The starting design is a nanobody that sits against the flagellar biosynthesis protein FlhA from Gammaproteobacteria, in a construct that may be just one domain. All the structures and binding effects here are predicted by computer, not measured.

The target: MPVITLIPELEQILHQTMQASGGESAGIEPGLAERLQTSLSQATQEQELKGEPAVLLTSGVLRSTLAKFVKNTIPSLRVLSYQEIPDEKQIRIVQAVGN

The starting nanobody: QVQLVESGGGLVQAGGSLRLSCAASRSDISGLSMGWYRQAPGKQRELVADILKSGAKLYADSVKGRFTIARDNAKNTAYLQMNSLKPEDTAVYYCNAIDKERYEGQLWGQGTQVTVSS

This is the structural model for those sequences.
Amino acid sequence: MPVITLIPELEQILHQTMQASGGESAGIEPGLAERLQTSLSQATQEQELKGEPAVLLTSGVLRSTLAKFVKNTIPSLRVLSYQEIPDEKQIRIVQAVGN
Amino acid sequence: QVQLVESGGGLVQAGGSLRLSCAASRSDISGLSMGWYRQAPGKQRELVADILKSGAKLYADSVKGRFTIARDNAKNTAYLQMNSLKPEDTAVYYCNAIDKERYEGQLWGQGTQVTVSS
Repeated sequence: MPVITLIPELEQILHQTMQASGGESAGIEPGLAERLQTSLSQATQEQELKGEPAVLLTSGVLRSTLAKFVKNTIPSLRVLSYQEIPDEKQIRIVQAVGN
Repeated sequence: QVQLVESGGGLVQAGGSLRLSCAASRSDISGLSMGWYRQAPGKQRELVADILKSGAKLYADSVKGRFTIARDNAKNTAYLQMNSLKPEDTAVYYCNAIDKERYEGQLWGQGTQVTVSS
């Protein structure tokens, strides 16, 4: 299964932001939110051009916040947590986002 | 203080193999994901392989079919078997351990150099 991930530095920043804001996506700094949306939209488009599903794989604590973050702007991007992956499944990381 | 210690790096010719080990000195790793990241000079650190506590395995596209990740929870150790090595695999390899669902308890190793000559 192909997946998009966040680089560890970005995932750490988002985690810190969510703890400070009580889990609200509105707590993400506007500049970071714009870059994140642009990067995820581009990664999603690349998967669609290949005819492959666009799935963002993230930590459980970020899953709902990121799903809400992309719901209206990148509706074709599915967001899953690592716990939602079936046991013994092999996952292919096609891109890590977070420049 | 708990640390991850990588070993098994070195210089190898293209097409060769290496086996990396990552031992946790004082932590039970059974509840953690264990993974390997790599970073070449001037490049971003990238995820190479990860094994979740459930046993699910994640591989970067660039290494799928050549690298195999495994864990031995009784020994608090994760392994990365690297076969068919290419010069492009040259990097410092870092072990990482974390509870990916709760995003807690993150540990990083200091890294081990892998150099693949042509």

Numbering runs sequentially along each chain, without an antibody scheme. The binder's CDR2 lies alongside a target strand, where binder Lys57, Tyr59 and framework Asp61 make backbone hydrogen bonds to target Lys89, Ile91 and Ile93. Asp61 also forms a salt bridge with target Arg92. CDR3 reaches the target's helices, with binder Glu101 near target Gly60 and Tyr82, and binder Tyr103 against target His15. Each mutant is built on the current lead, the best design so far, and compared with it.

The first mutant swaps leucine 58 to isoleucine in CDR2 and tyrosine 103 to serine in CDR3. Leu58 packs against target Tyr82, Ile91 and Ile93, and Tyr103 against target Glu11, Gln12 and His15. By the score, the result is about level, so the starting design stays. Ile58 keeps the same partners, while Ser103 touches target His15 and hydrogen-bonds to target Ser59. Small gains and losses may cancel.

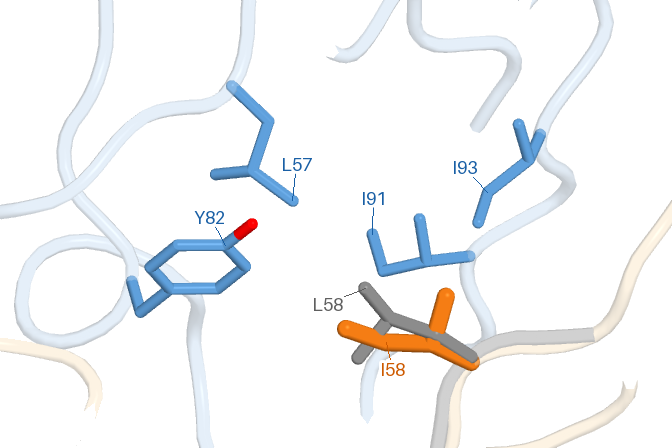
Leucine 58 to isoleucine near target Tyr82, Ile91 and Ile93, with the old side chain gray, the new one orange and target residues blue. Throughout, dashed lines are the polar contacts of just the one model drawn; the text counts only contacts that most of the models share.

Next, leucine 58 to phenylalanine comes with lysine 100 to serine in CDR3. Both old residues rest on target Tyr82. This mutant is far inferior by the score and has no reliable pose. The ring may crowd the space that leucine fills, though losing lysine's packing could also be responsible.

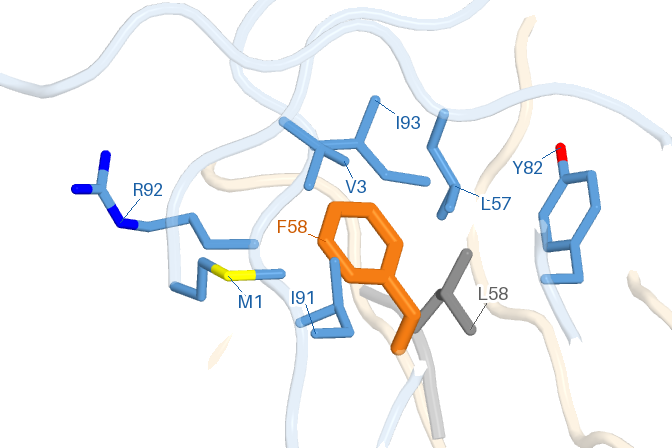
Leucine 58 to phenylalanine, overlaid on the earlier pose, near target Tyr82, Ile91 and Ile93.

Another mutant combines alanine 56 to tyrosine in CDR2 with glutamate 101 to isoleucine. Ala56 only grazes the target loop around Pro86. Glu101 pairs its backbone with target Gly60 and Val61, hydrogen-bonds through its side chain to the backbone of target Gly60, Tyr82 and Gln83, and packs on the last two. The pair is far inferior, with no dependable placement. Isoleucine cannot make those side-chain bonds, a plausible cause, although the added tyrosine may contribute.

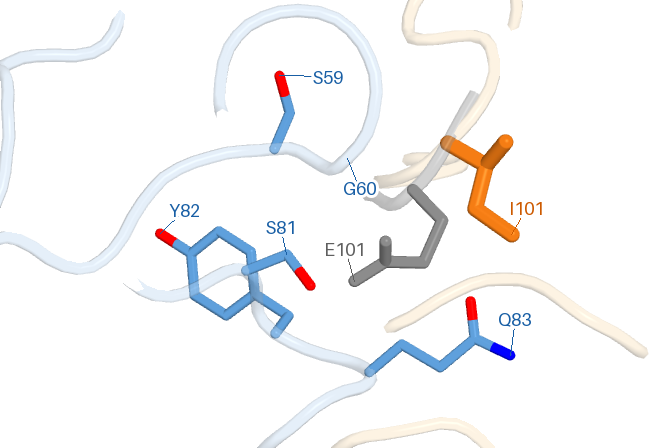
Glutamate 101 to isoleucine, overlaid on the earlier pose, near target Gly60, Tyr82 and Gln83.

Then come lysine 57 to threonine and, in CDR3, arginine 102 to glutamine. Lys57 bonds through its backbone to target Lys89 and Ile91, and Arg102 brushes target His15 and Val61. The score rates this mutant superior, and it becomes the current lead. Thr57 keeps the backbone bonds and Gln102 just grazes target Val61, so the contacts don't explain the gain. Threonine's liking for strands could help, as could shedding two positive charges.

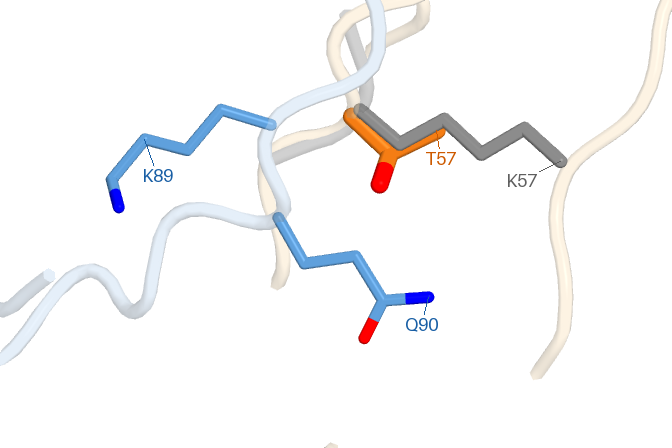
Lysine 57 to threonine beside target Lys89 and Gln90.

Threonine 57 to phenylalanine and tyrosine 59 to phenylalanine both alter CDR2 residues that pair with the target strand, from Lys89 to Ile93. The outcome is far inferior by the score, and the binder's position becomes uncertain. Phenylalanine can make the same backbone bonds in principle, so the added bulk at 57 or the missing hydroxyl at 59 may be disturbing the pairing indirectly.

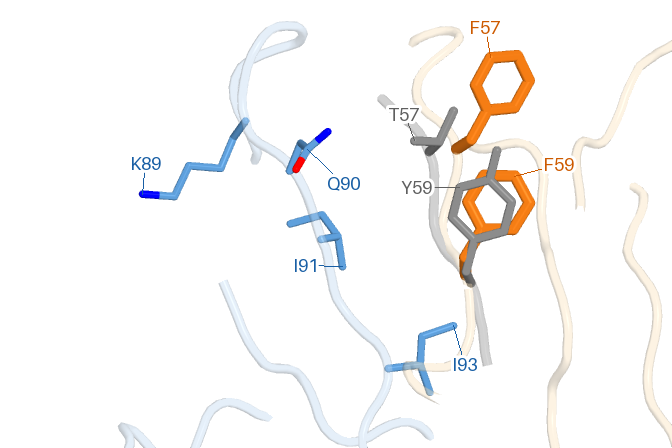
Threonine 57 and tyrosine 59 to phenylalanine, along target Lys89, Gln90, Ile91 and Ile93.

Leucine 58 to tyrosine is tried with tyrosine 103 to aspartate. The old residues cover, respectively, the target's hydrophobic patch around Ile91 and its helix face from Glu11 to His15. This combination is far inferior and yields no trustworthy pose. Either swap could be at fault, since one puts a ring into leucine's space and the other brings a negative charge toward target Glu11.

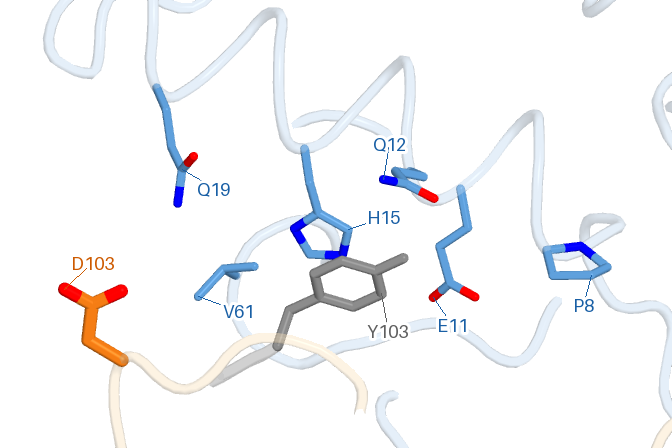
Tyrosine 103 to aspartate, overlaid on the earlier pose, near target Glu11, Gln12 and His15.

The same two positions, with the same starting contacts, now take leucine 58 to phenylalanine and tyrosine 103 to isoleucine. By the score this mutant is inferior. The binder adopts a different pose, in which Phe58 has no lasting contact and Ile103 only skims target Ser59 and Gln83. Every mutant with a ring at 58 has lost the original pose, which suggests a poor fit there, although each carries a second swap.

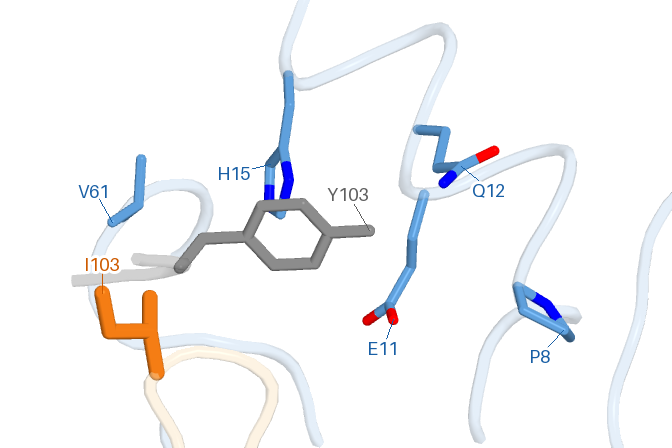
Tyrosine 103 to isoleucine near target Glu11, Gln12, His15 and Val61.

A single swap, tyrosine 103 to asparagine, replaces the ring lying on target Glu11, Gln12 and His15. It is superior by the score and joins Thr57 and Gln102 in the current lead. Asn103 hydrogen-bonds to target Gln12 and His15 and still packs on the histidine. A neutral amide appears to suit these polar side chains, without bringing a charge near target Glu11.

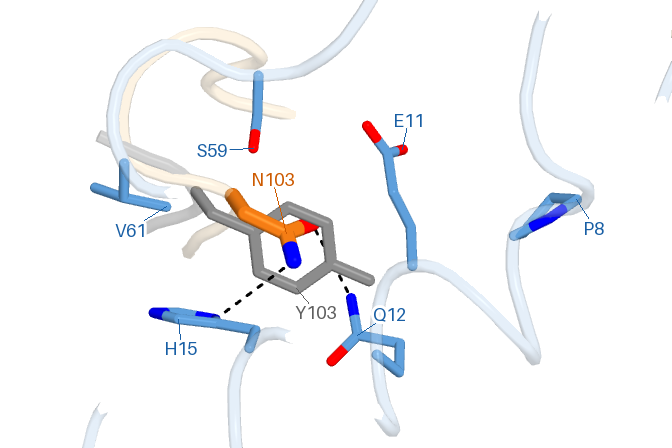
Tyrosine 103 to asparagine near target Glu11, Gln12 and His15.

The next mutant pairs leucine 52 to valine in CDR2 with asparagine 103 to threonine. Leu52 leans on target Tyr82, and Asn103 holds its bonds to target Gln12 and His15. The score places it far below the current lead, and no clear pose emerges. Both replacements are short and branch close to the backbone, so either may fail to reach its old partners.

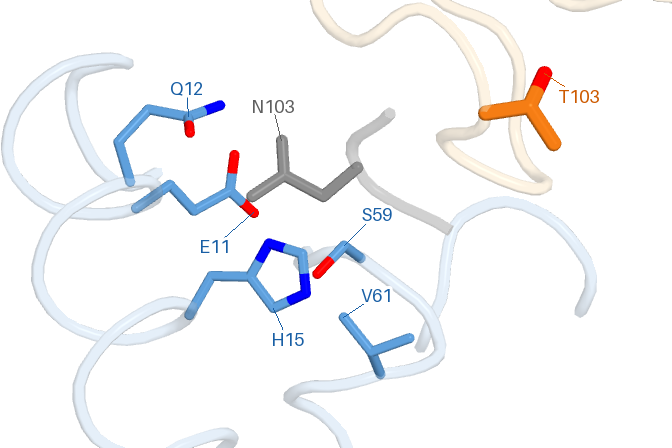
Asparagine 103 to threonine, overlaid on the earlier pose, near target Gln12 and His15.

Methionine 34 to valine, at a CDR1 position with no regular target contact, accompanies asparagine 103 to leucine, which gives up the amide bonded to target Gln12 and His15. The mutant is superior, and both swaps enter the current lead. Leu103 packs against target Glu11, His15, Ser59, Val61 and Leu62, and the backbone of binder Lys100 gains a hydrogen bond to target Ser59. Leucine seems to fill a partly hydrophobic hollow between the target's helices. Val34 still stays off the target, but an indirect contribution can't be excluded.

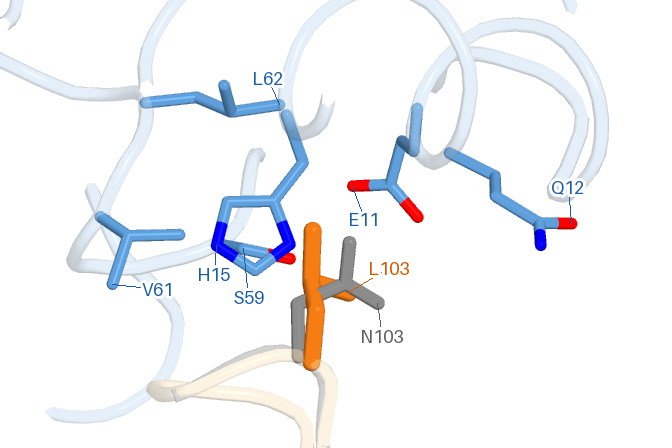
Asparagine 103 to leucine among target Glu11, His15, Ser59, Val61 and Leu62.

Tyrosine 59 to glutamine and glutamate 101 to asparagine change one residue paired with target Ile91 and Ile93 and another bonded around target Gly60, Tyr82 and Gln83. Together they are far inferior by the score, leaving the pose unresolved. Asparagine is shorter than glutamate and uncharged, so it may miss the target backbone, while glutamine may support the strand less well than tyrosine.

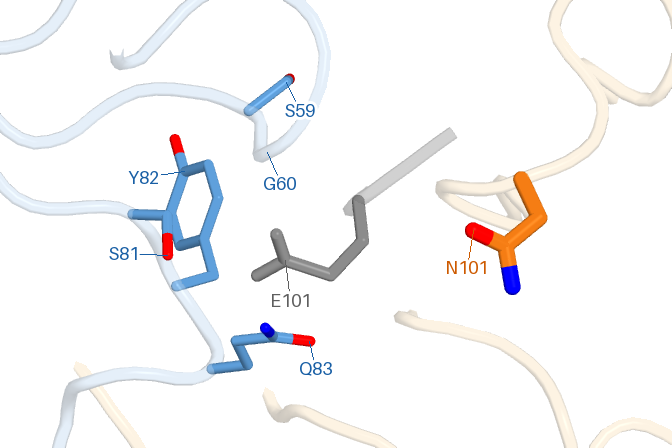
Glutamate 101 to asparagine, overlaid on the earlier pose, near target Gly60, Tyr82 and Gln83.

Leucine 103 to valine shortens the side chain nestled between target Glu11, His15, Ser59, Val61 and Leu62. This mutant is inferior. Val103 packs only on target His15, and binder Lys100 loses its bond to target Ser59, though the backbone of binder Gln102 gains one to the histidine. Being hydrophobic is apparently not enough without leucine's reach.

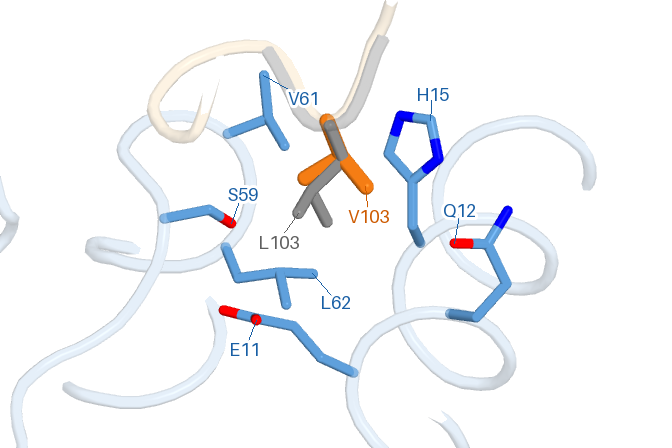
Leucine 103 to valine among target His15, Ser59, Val61 and Leu62.

Leucine 103 to aspartate puts a side chain of similar shape in the same hollow beside target Glu11. By the score, it is far inferior. Asp103 packs only on target His15, its charge sits close to that of Glu11, and the bond from binder Lys100 again disappears. Repulsion probably adds to the cost of the lost packing.

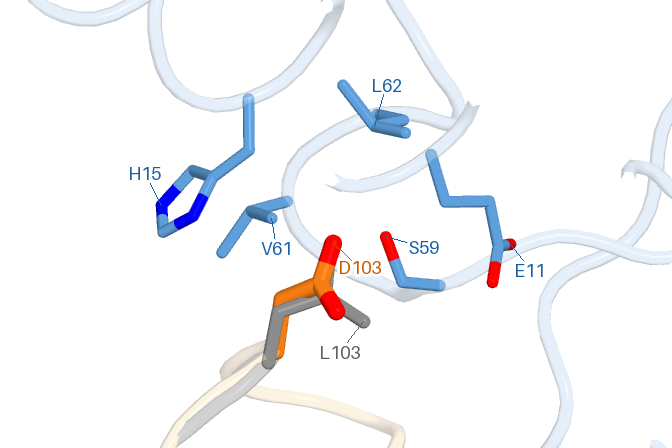
Leucine 103 to aspartate near target Glu11, His15 and Val61.

With leucine 103 to threonine, a small neutral side chain replaces the one reaching target Val61 and Leu62. This proves far inferior by the score. Thr103 packs on target Glu11 and His15 and hydrogen-bonds to target His15 and Ser59. Binder Gln102 gains a backbone bond and Lys100 loses its own. The new polar contacts seem a poor trade for covering the hollow's hydrophobic side.

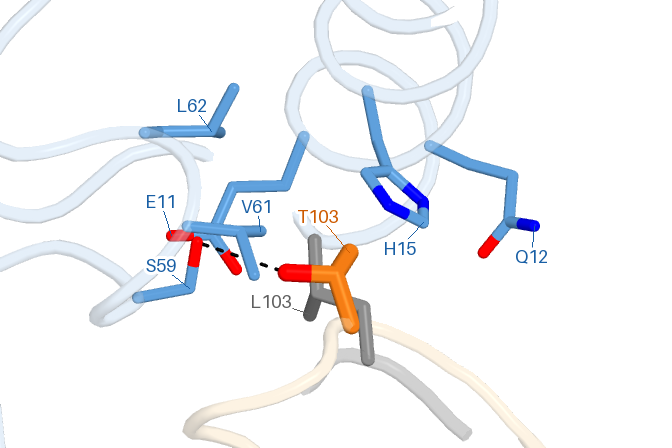
Leucine 103 to threonine near target Glu11, His15, Ser59 and Val61.

Glutamate 101 to tryptophan, made alone, replaces the carboxylate bonded to the backbone of target Gly60, Tyr82 and Gln83. The mutant is far inferior and cannot be placed with confidence. Backbone NH groups at the start of a helix welcome a negative acceptor. Tryptophan offers none, and is probably too large as well.

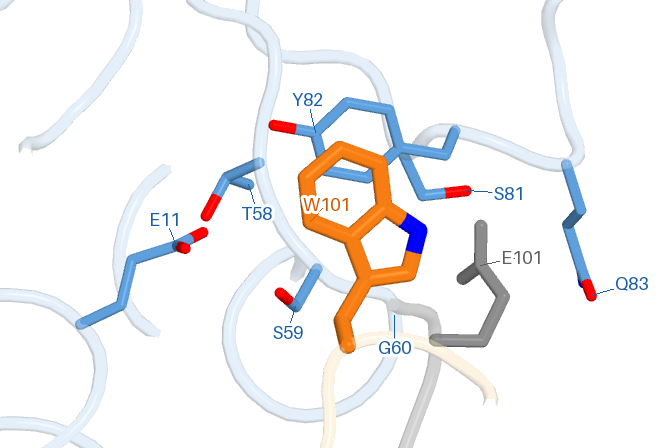
Glutamate 101 to tryptophan, overlaid on the earlier pose, near target Gly60, Tyr82 and Gln83.

Glutamate 101 to leucine changes the residue that meets target Gly60, Val61, Tyr82 and Gln83 to a medium-sized hydrophobe. The score finds it inferior. Leu101 keeps the backbone pairing with target Gly60 and Val61 and packs on target Gln83, but the side-chain hydrogen bonds vanish, as does binder Lys100's bond to target Ser59. Leucine apparently fits well enough to preserve the pose, but cannot do the carboxylate's job.

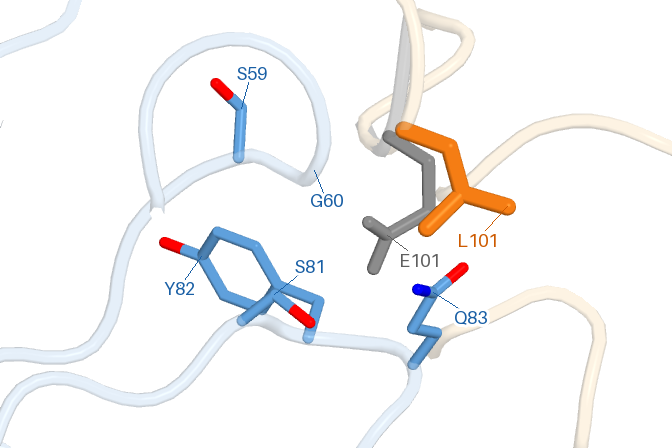
Glutamate 101 to leucine near target Gly60, Tyr82 and Gln83.

Back in CDR2, leucine 52 to lysine comes with serine 54 to aspartate. Leu52 packs on target Tyr82, and Ser54 on target Asp87. This mutant is far inferior by the score. The pose shifts, neither new residue keeps a contact, binder Thr57 loses its strand bonds and binder Leu58 leaves target Ile93. Aspartate may be repelled by target Asp87, and lysine may be a poor substitute against the tyrosine ring.

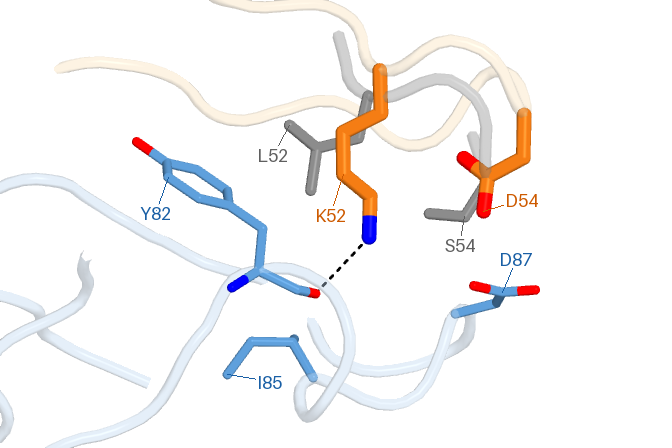
Leucine 52 to lysine and serine 54 to aspartate near target Tyr82, Ile85 and Asp87.

Leucine 52 to valine is also tried with alanine 56 to tyrosine. Leu52 rests on target Tyr82, while Ala56 lightly touches target Ile85, Pro86, Glu88 and Lys89. By the score, the pair is far inferior. Tyr56 packs on target Ile85 and Ile91 and bonds to the backbone of target Tyr82, but Val52 hardly reaches that residue, and binder Thr57 loses both strand bonds. The new ring may win its contacts by wedging the strands apart.

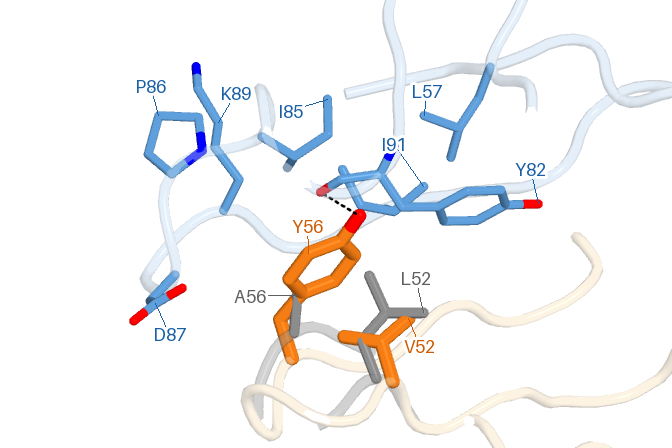
Alanine 56 to tyrosine and leucine 52 to valine near target Tyr82, Ile85, Lys89 and Ile91.

The best design overall carries methionine 34 to valine, lysine 57 to threonine, arginine 102 to glutamine and tyrosine 103 to leucine. It is far superior to the start by the score, and its interface is predicted with confidence.

Its sequence: QVQLVESGGGLVQAGGSLRLSCAASRSDISGLSVGWYRQAPGKQRELVADILKSGATLYADSVKGRFTIARDNAKNTAYLQMNSLKPEDTAVYYCNAIDKEQLEGQLWGQGTQVTVSS

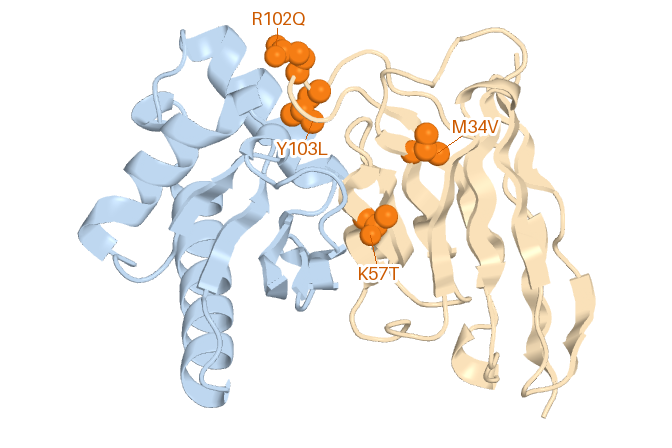
The whole final complex, with the target pale blue, the binder pale orange and the side chains that differ from the start as orange spheres.

Against this target, the predictions favor a binder that pairs its backbone with the strand running from target Lys89 to Ile93. Binder Thr57, Tyr59 and Asp61 do this, with Asp61 adding a salt bridge to target Arg92. Beside them, the favored side chains are leucine at 52 against target Tyr82, and leucine or perhaps isoleucine at 58 on the hydrophobic patch. Mutants with new rings at 56, 57 or 58, or new charges at 52 and 54, all fare poorly, though these swaps only ever come in pairs.

In CDR3, the predictions favor glutamate at 101, whose carboxylate meets the target backbone in a way no tested replacement matches. At 103 they favor leucine, which reaches target Val61 and Leu62 while keeping contact with target His15, and asparagine offers a polar alternative that improves on tyrosine. The things to avoid are short branched side chains at 103, a negative charge beside target Glu11, and any new contact that costs the strand pairing.